# A minibinder on a strand edge of precorrin-4 C(11)-methyltransferase

The surface covered by this 66-residue binder is an exposed β-strand of precorrin-4 C(11)-methyltransferase from Actinomycetota, together with nearby helices and acidic loops.

Target sequence: MEHISFVGAGPGAPDLITLRGQARLREADIVIWASSLIPEEMLGWTDDKAVLMDSAEMTLEDVLLVFENNPGARIVRLHSGDPSVYGAIQEQISWCEAHDRPFEIVPGVTSISAAAAAVGRELTIPEVAQSIVTTRVARRTSASMPKGESLSGYAQLGGTIAVLLSGAHPQRIVDELLSEGSKFSASTPAAVVVRASWPDEQVALTTIGELVSTISDLGAKRTLLVLIGEVLTTTDIRRSHLYSPSFSHRFRSRSEPGTTSGRAKRRANRTVH

Starting binder: SALLRLLLSNERVAFVIFQRKGGKVSVYVQFRPDDDGERRRASLEMPEEEYARRDDATLAERLLSQ

A model of the two together, with the target as the first chain:
Amino acid sequence: MEHISFVGAGPGAPDLITLRGQARLREADIVIWASSLIPEEMLGWTDDKAVLMDSAEMTLEDVLLVFENNPGARIVRLHSGDPSVYGAIQEQISWCEAHDRPFEIVPGVTSISAAAAAVGRELTIPEVAQSIVTTRVARRTSASMPKGESLSGYAQLGGTIAVLLSGAHPQRIVDELLSEGSKFSASTPAAVVVRASWPDEQVALTTIGELVSTISDLGAKRTLLVLIGEVLTTTDIRRSHLYSPSFSHRFRSRSEPGTTSGRAKRRANRTVH
Amino acid sequence: SALLRLLLSNERVAFVIFQRKGGKVSVYVQFRPDDDGERRRASLEMPEEEYARRDDATLAERLLSQ
Repeated sequence: MEHISFVGAGPGAPDLITLRGQARLREADIVIWASSLIPEEMLGWTDDKAVLMDSAEMTLEDVLLVFENNPGARIVRLHSGDPSVYGAIQEQISWCEAHDRPFEIVPGVTSISAAAAAVGRELTIPEVAQSIVTTRVARRTSASMPKGESLSGYAQLGGTIAVLLSGAHPQRIVDELLSEGSKFSASTPAAVVVRASWPDEQVALTTIGELVSTISDLGAKRTLLVLIGEVLTTTDIRRSHLYSPSFSHRFRSRSEPGTTSGRAKRRANRTVH
Repeated sequence: SALLRLLLSNERVAFVIFQRKGGKVSVYVQFRPDDDGERRRASLEMPEEEYARRDDATLAERLLSQ
């Protein structure tokens, strides 16, 4: 039996697919992709003989029938972002395990990473935020939400929060982020990113207090990625331990304290450059 | 970016939107209500190539002076 590859396509830009993901697309006999989430240009890597199936009109059962009916095919299941992060692939993996179908997951660049890049900020900065909480808020998420994973609960911890908002009114996010006991305030920085890395990307820099009006002005009807935290604007940045002089970056020449500043380099040996 | 910091450090600024479309970048600055309750807006639009070569202080001044 040939294997199934669950391949991360990245957040939108075709050059953000991994080299491994691209190789799997070139080798595929069948590619199953969601055209609403992945730009068609991504399929330019496929072989001319590959069968391309748009999953927009397919049920899970339809996808599983493709797996079952094609045991000799190399199949790519192409997912936006990374397959393991809100990819809904676990039922397909369970089918593969139950039917002894070999499979792999090829990681991809998440929309969280792409949003951070779009705003130009690190999401963890020493003494500002050590953790990133990624959560999803949809029109009716409370039924599927595990106990203790409320946005208001995360707001009590502070740090950096990344919210994938789809369909739910943004006032709900604001109410939870500003609930009793929250480490955040109306002035806490927030960013809204729509279609990160796509040609029509929108990026808004705002605050929790202005979040509802900001989202209204964007006019987007699709999933928004909302970043919250002081990392977005802080200017008081502590030196990372990785760059500490006392550890001198183990992969560079270690310098003695006070000996390397302004030093001319190796003039006598420069002829052997 | 330095542009974002310059814009958001101004007390009059409520939020900033960057929109990419058709090979161009549009920057919108939403101001807080002024004394008469008007929520004014400034904007600029330029090709992506020009935006990439921008001087952040000059662009911020152009937006904030509107």

The binder's first strand pairs with target V203 and L205, and its first helix rests against L205. All structures here are predicted, and every binding outcome is computed from them rather than measured. Each variant makes one substitution in the template, the best design so far, and is compared with it.

## F15->L

F15->L is expected to reduce affinity sharply. In the template, this first-strand ring lies against target T206, S213, T214 and D217. With leucine, the binder has no reliable placement, perhaps because the smaller, branched side chain cannot cover that patch.

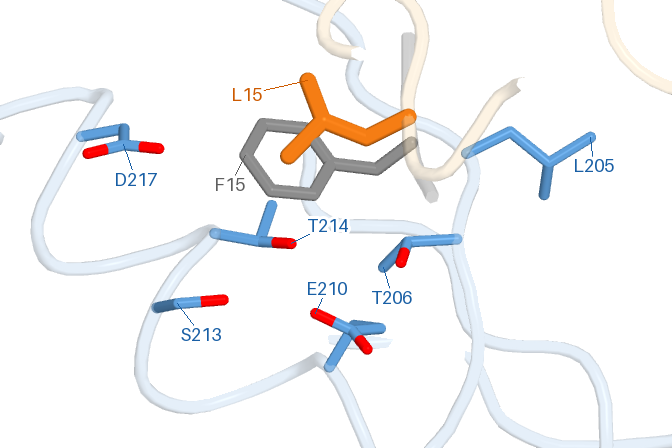
F15->L near target T206, S213, T214 and D217, with the old side chain gray, the new one orange and target residues blue. Here and below, any dashes link polar atoms that lie close in one sampled model; the text goes by what most predictions agree on, which may be fewer bonds.

## Q19->L

With Q19->L, predicted affinity is much lower. Binder Q19, farther along the strand, hydrogen-bonds to target Q202 and the backbone of D200. Leucine's side chain can make neither bond, a likely reason the complex becomes uncertain.

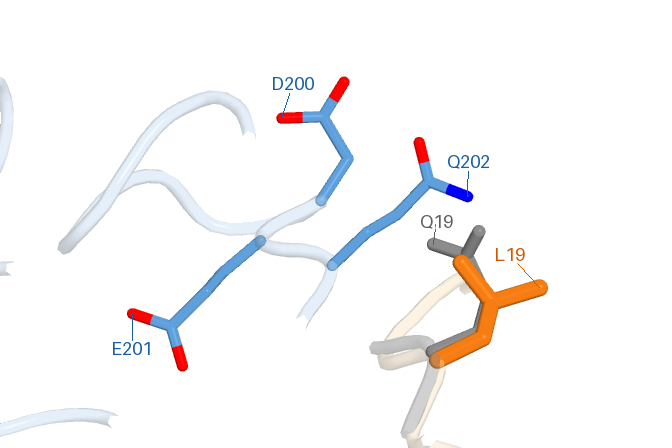
Q19->L beside target D200, E201 and Q202.

## R20->E

R20->E brings a large drop in predicted affinity. Binder R20 forms both a backbone hydrogen bond and a salt bridge with target E201. Glutamate yields no dependable binding mode, plausibly because it brings negative charge to an acidic loop.

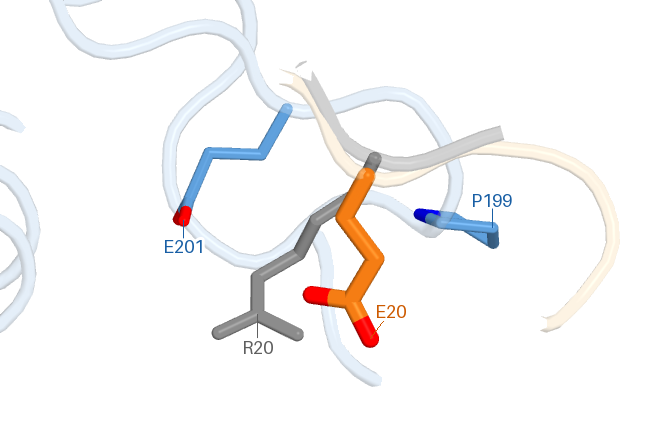
R20->E, overlaid on the template's pose, near target P199 and E201.

## R41->Y

R41->Y leaves predicted affinity about the same. The arginine, on the binder's third strand, forms a salt bridge with target D217, whereas tyrosine makes no lasting contact. The bridge appears dispensable, and the starting design remains the template.

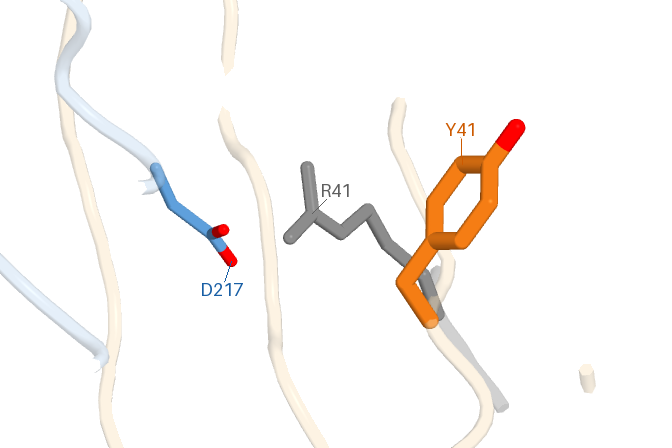
R41->Y near target D217.

## Q19->R

Q19->R is expected to enhance affinity greatly. Arginine keeps the hydrogen bond and packing with target Q202, but trades the bond to the D200 backbone for one to the D217 backbone. Elsewhere, binder Y28 gains a hydrogen bond to D217 and R41 loses its bridge. The long, polar side chain may help by linking the target's strand and helix. This variant becomes the template.

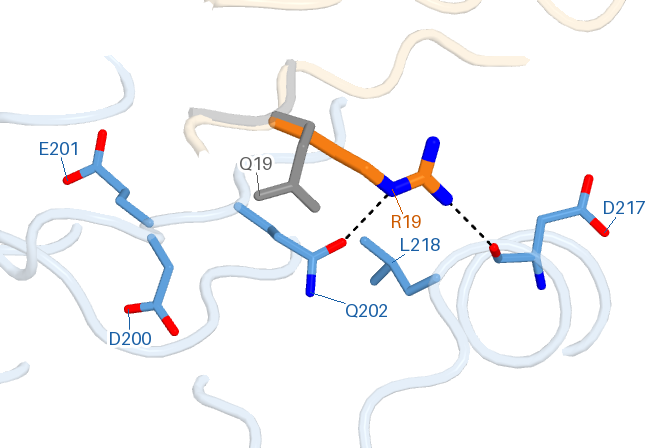
Q19->R among target D200, Q202, D217 and L218.

## R20->N

Predicted affinity holds steady with R20->N. Asparagine gives up the salt bridge to target E201 but retains the backbone bond and contact with D200. The earlier glutamate result therefore seems to reflect added negative charge more than a missing bridge. The template keeps R20.

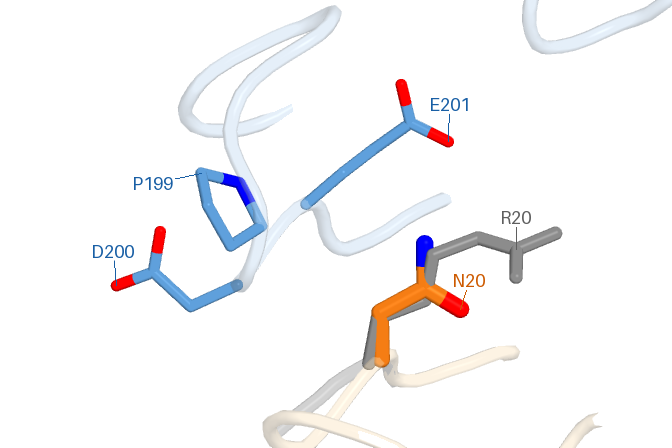
R20->N beside target P199, D200 and E201.

## I17->G

For I17->G, predicted affinity is far lower. This first-strand isoleucine nestles against target A204, D217 and L218, and without it the binder is not placed reliably. Glycine removes the hydrophobic bulk and probably also loosens the pairing strand.

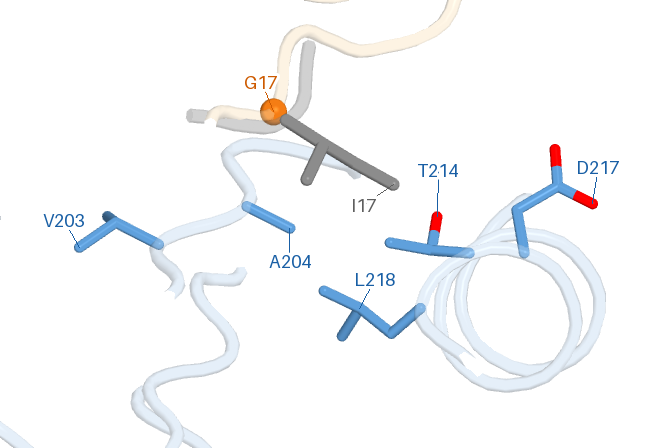
I17->G, overlaid on the template's pose, near target A204, D217 and L218.

## S1->Q

S1->Q makes no appreciable difference to predicted affinity. Neither residue at the binder's N-terminus engages the target consistently. Binder F15 loses a contact with target E210 at no evident cost, and the template keeps S1.

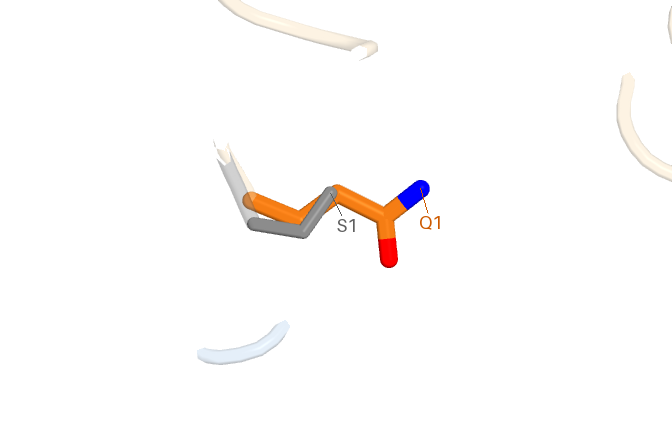
S1->Q, with no target residue close enough to be drawn.

## R19->F

R19->F is expected to reduce affinity severely, and the modelled complex becomes unreliable. Phenylalanine cannot replace arginine's hydrogen bonds to target Q202 and the D217 backbone. As with leucine, a nonpolar group seems ill suited to these polar neighbours.

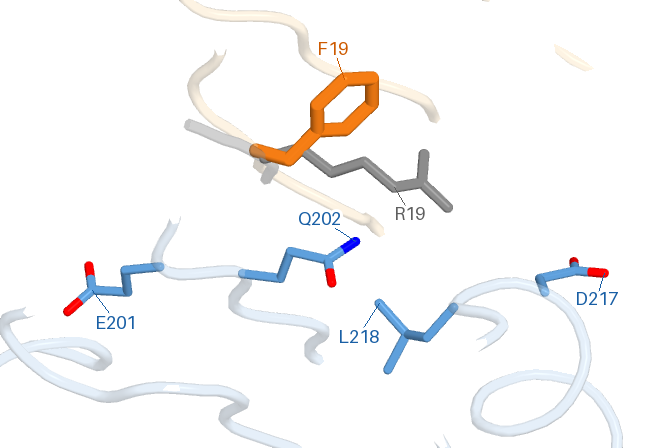
R19->F near target E201, Q202, D217 and L218.

## K21->M

After K21->M, predicted affinity is essentially unchanged. Lysine and methionine both only graze target P199, so this end of the binder's strand probably contributes little directly. The template keeps K21.

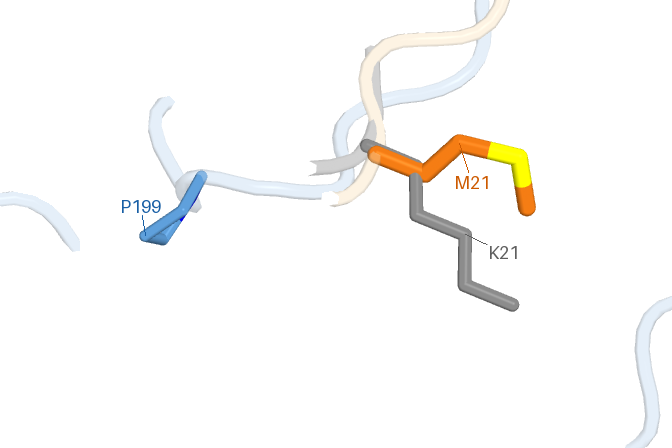
K21->M near target P199.

## F15->E

Predicted affinity falls steeply with F15->E. The template's ring spans target T206, E210, S213, T214 and D217, while glutamate leaves the binding mode unresolved. It likely both sacrifices that packing and repels the acidic E210 and D217.

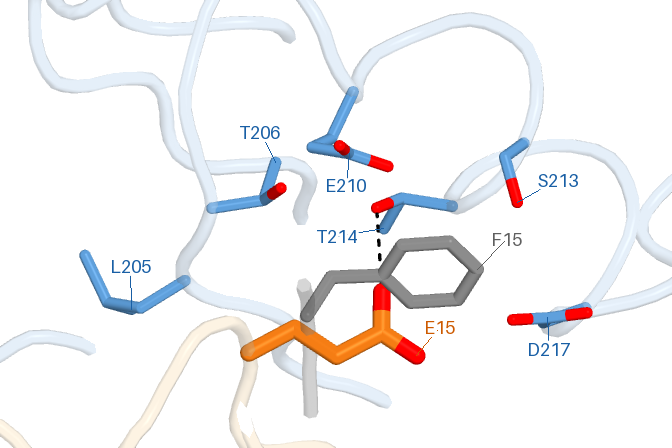
F15->E near target T206, E210, S213, T214 and D217.

## F15->Y

F15->Y is expected to enhance affinity. Tyrosine preserves the ring's contacts and adds hydrogen bonds to target D217 and the S213 backbone. Alongside the leucine and glutamate results, this suggests a site that suits a broad aromatic face with a hydrogen-bond donor at its tip. Y15 joins R19 in the template.

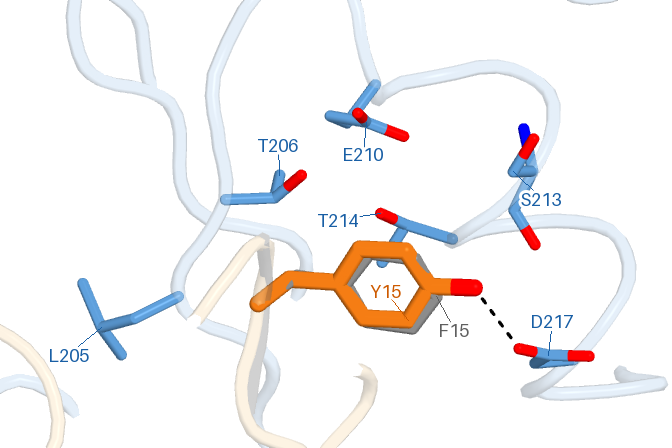
F15->Y against target T206, E210, S213, T214 and D217.

## F18->L

With F18->L, predicted affinity is higher. Both residues make the same backbone hydrogen bond to target V203, so the difference shows up in the binder's first helix: R5 now leans on target R121 and L205, and L8 reaches T206. The smaller side chain may let that helix settle closer. L18 is carried forward.

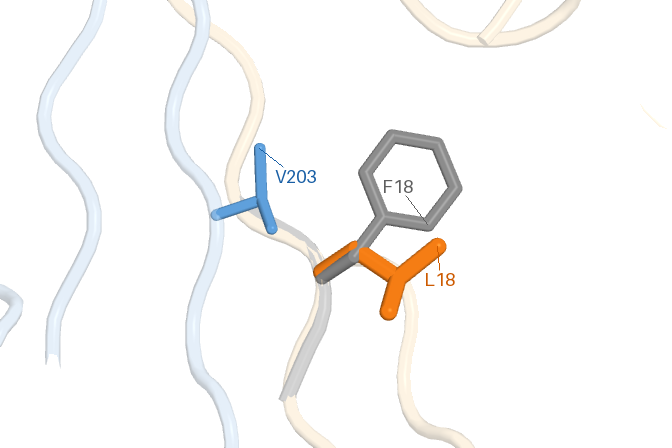
F18->L opposite target V203.

## V16->Y

V16->Y lowers predicted affinity substantially. Tyrosine keeps the backbone bond to target L205 and even adds packing against it, but binder R5 and L8 lose the contacts they just gained. The bulky ring may wedge the helix away, costing more than its own contact supplies.

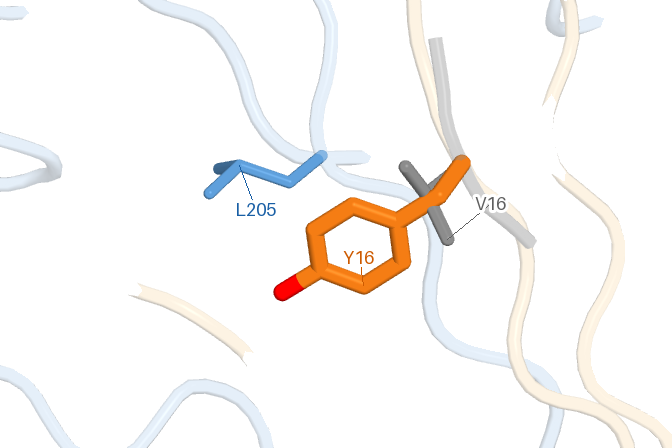
V16->Y opposite target L205.

## R20->H

R20->H is expected to leave affinity roughly level. Histidine retains the backbone bond to target E201 and rests against D200 and E201 without a salt bridge, while binder I17 loses contact with target A204. A largely neutral side chain again appears acceptable here. The template keeps R20.

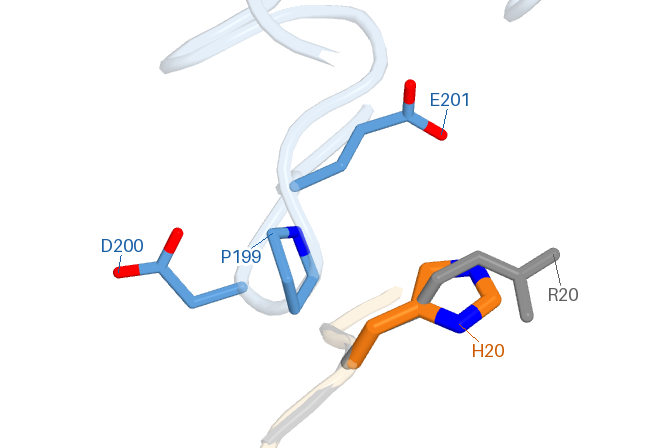
R20->H beside target P199, D200 and E201.

## R19->Q

Reverting with R19->Q has little effect on predicted affinity. Glutamine still touches target Q202 but lacks arginine's hydrogen bonds. The contacts do not explain why the earlier large gain is not undone; perhaps Y15 and L18 now make arginine less important. R19 stays in the template.

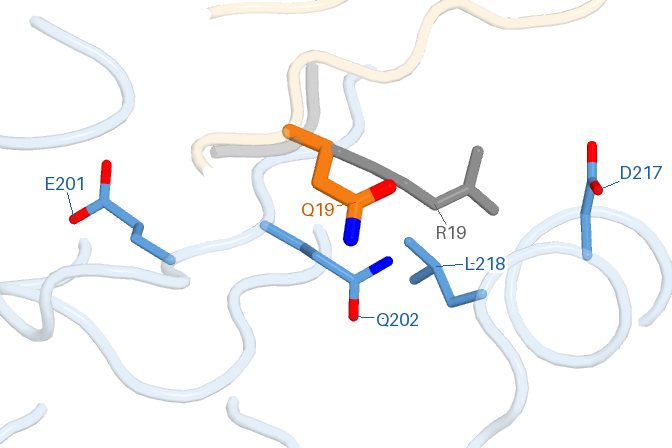
R19->Q near target E201, Q202, D217 and L218.

## L8->K

Predicted affinity is comparable with L8->K. Lysine maintains this helix position's contacts with target L205 and T206, presumably through its aliphatic stem. Binder R5 gains a hydrogen bond to the target V119 backbone and V16 contacts L205, while R20 loses its bridge to E201. The template keeps L8.

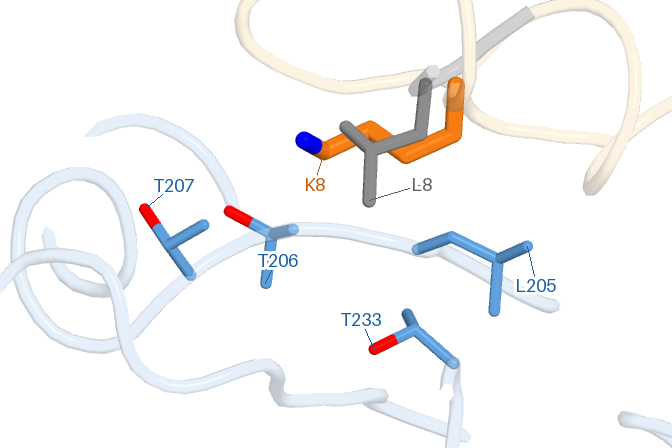
L8->K near target L205, T206 and T233.

## R20->N with Y15 and L18

On this template, R20->N again leaves predicted affinity about where it was. Asparagine touches target D200 and keeps the backbone pairing with E201, replacing the salt bridge with another hydrogen bond to that residue's backbone. Binder R41 also loses its bridge to target D217. Neither bridge seems essential, and R20 is retained.

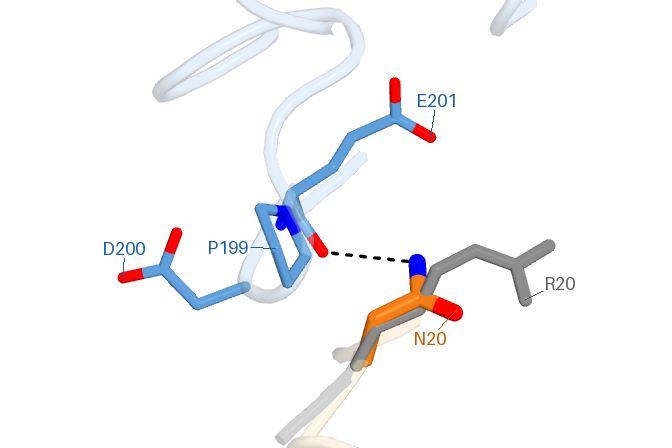
R20->N near target P199, D200 and E201.

## The resulting design

The best design carries F15->Y, F18->L and Q19->R. Its interface is modelled with confidence, and its predicted affinity is far higher than that of the starting binder.

Final binder: SALLRLLLSNERVAYVILRRKGGKVSVYVQFRPDDDGERRRASLEMPEEEYARRDDATLAERLLSQ

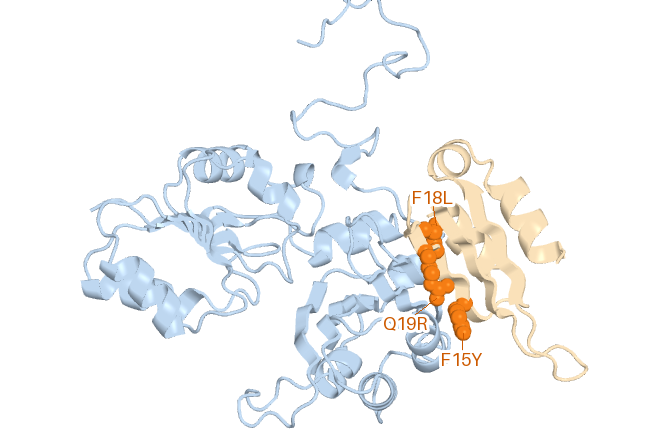
The whole final complex, with the target pale blue, the binder pale orange and side chains that differ from the start as orange spheres.

## What this target wants

The predictions favor a binder strand whose positions 16, 18 and 20 pair through the backbone with target L205, V203 and E201. Position 15 does best with an aromatic ring, preferably tyrosine, covering target T206, S213 and T214 and hydrogen-bonding to D217. Position 17 appears to need hydrophobic bulk, such as isoleucine, against target A204 and L218. Position 19 favors a polar side chain beside target Q202: arginine, or glutamine once Y15 and L18 are present.

At binder positions 16 and 18, valine and leucine do better than the aromatics tried, apparently leaving room for the first helix to meet the target. The substitutions tried at 1, 8, 21 and 41 are tolerated, as are asparagine and histidine at 20. The predictions argue against glutamate at 15 or 20, leucine at 15, glycine at 17, nonpolar residues at 19 and a bulky ring at 16.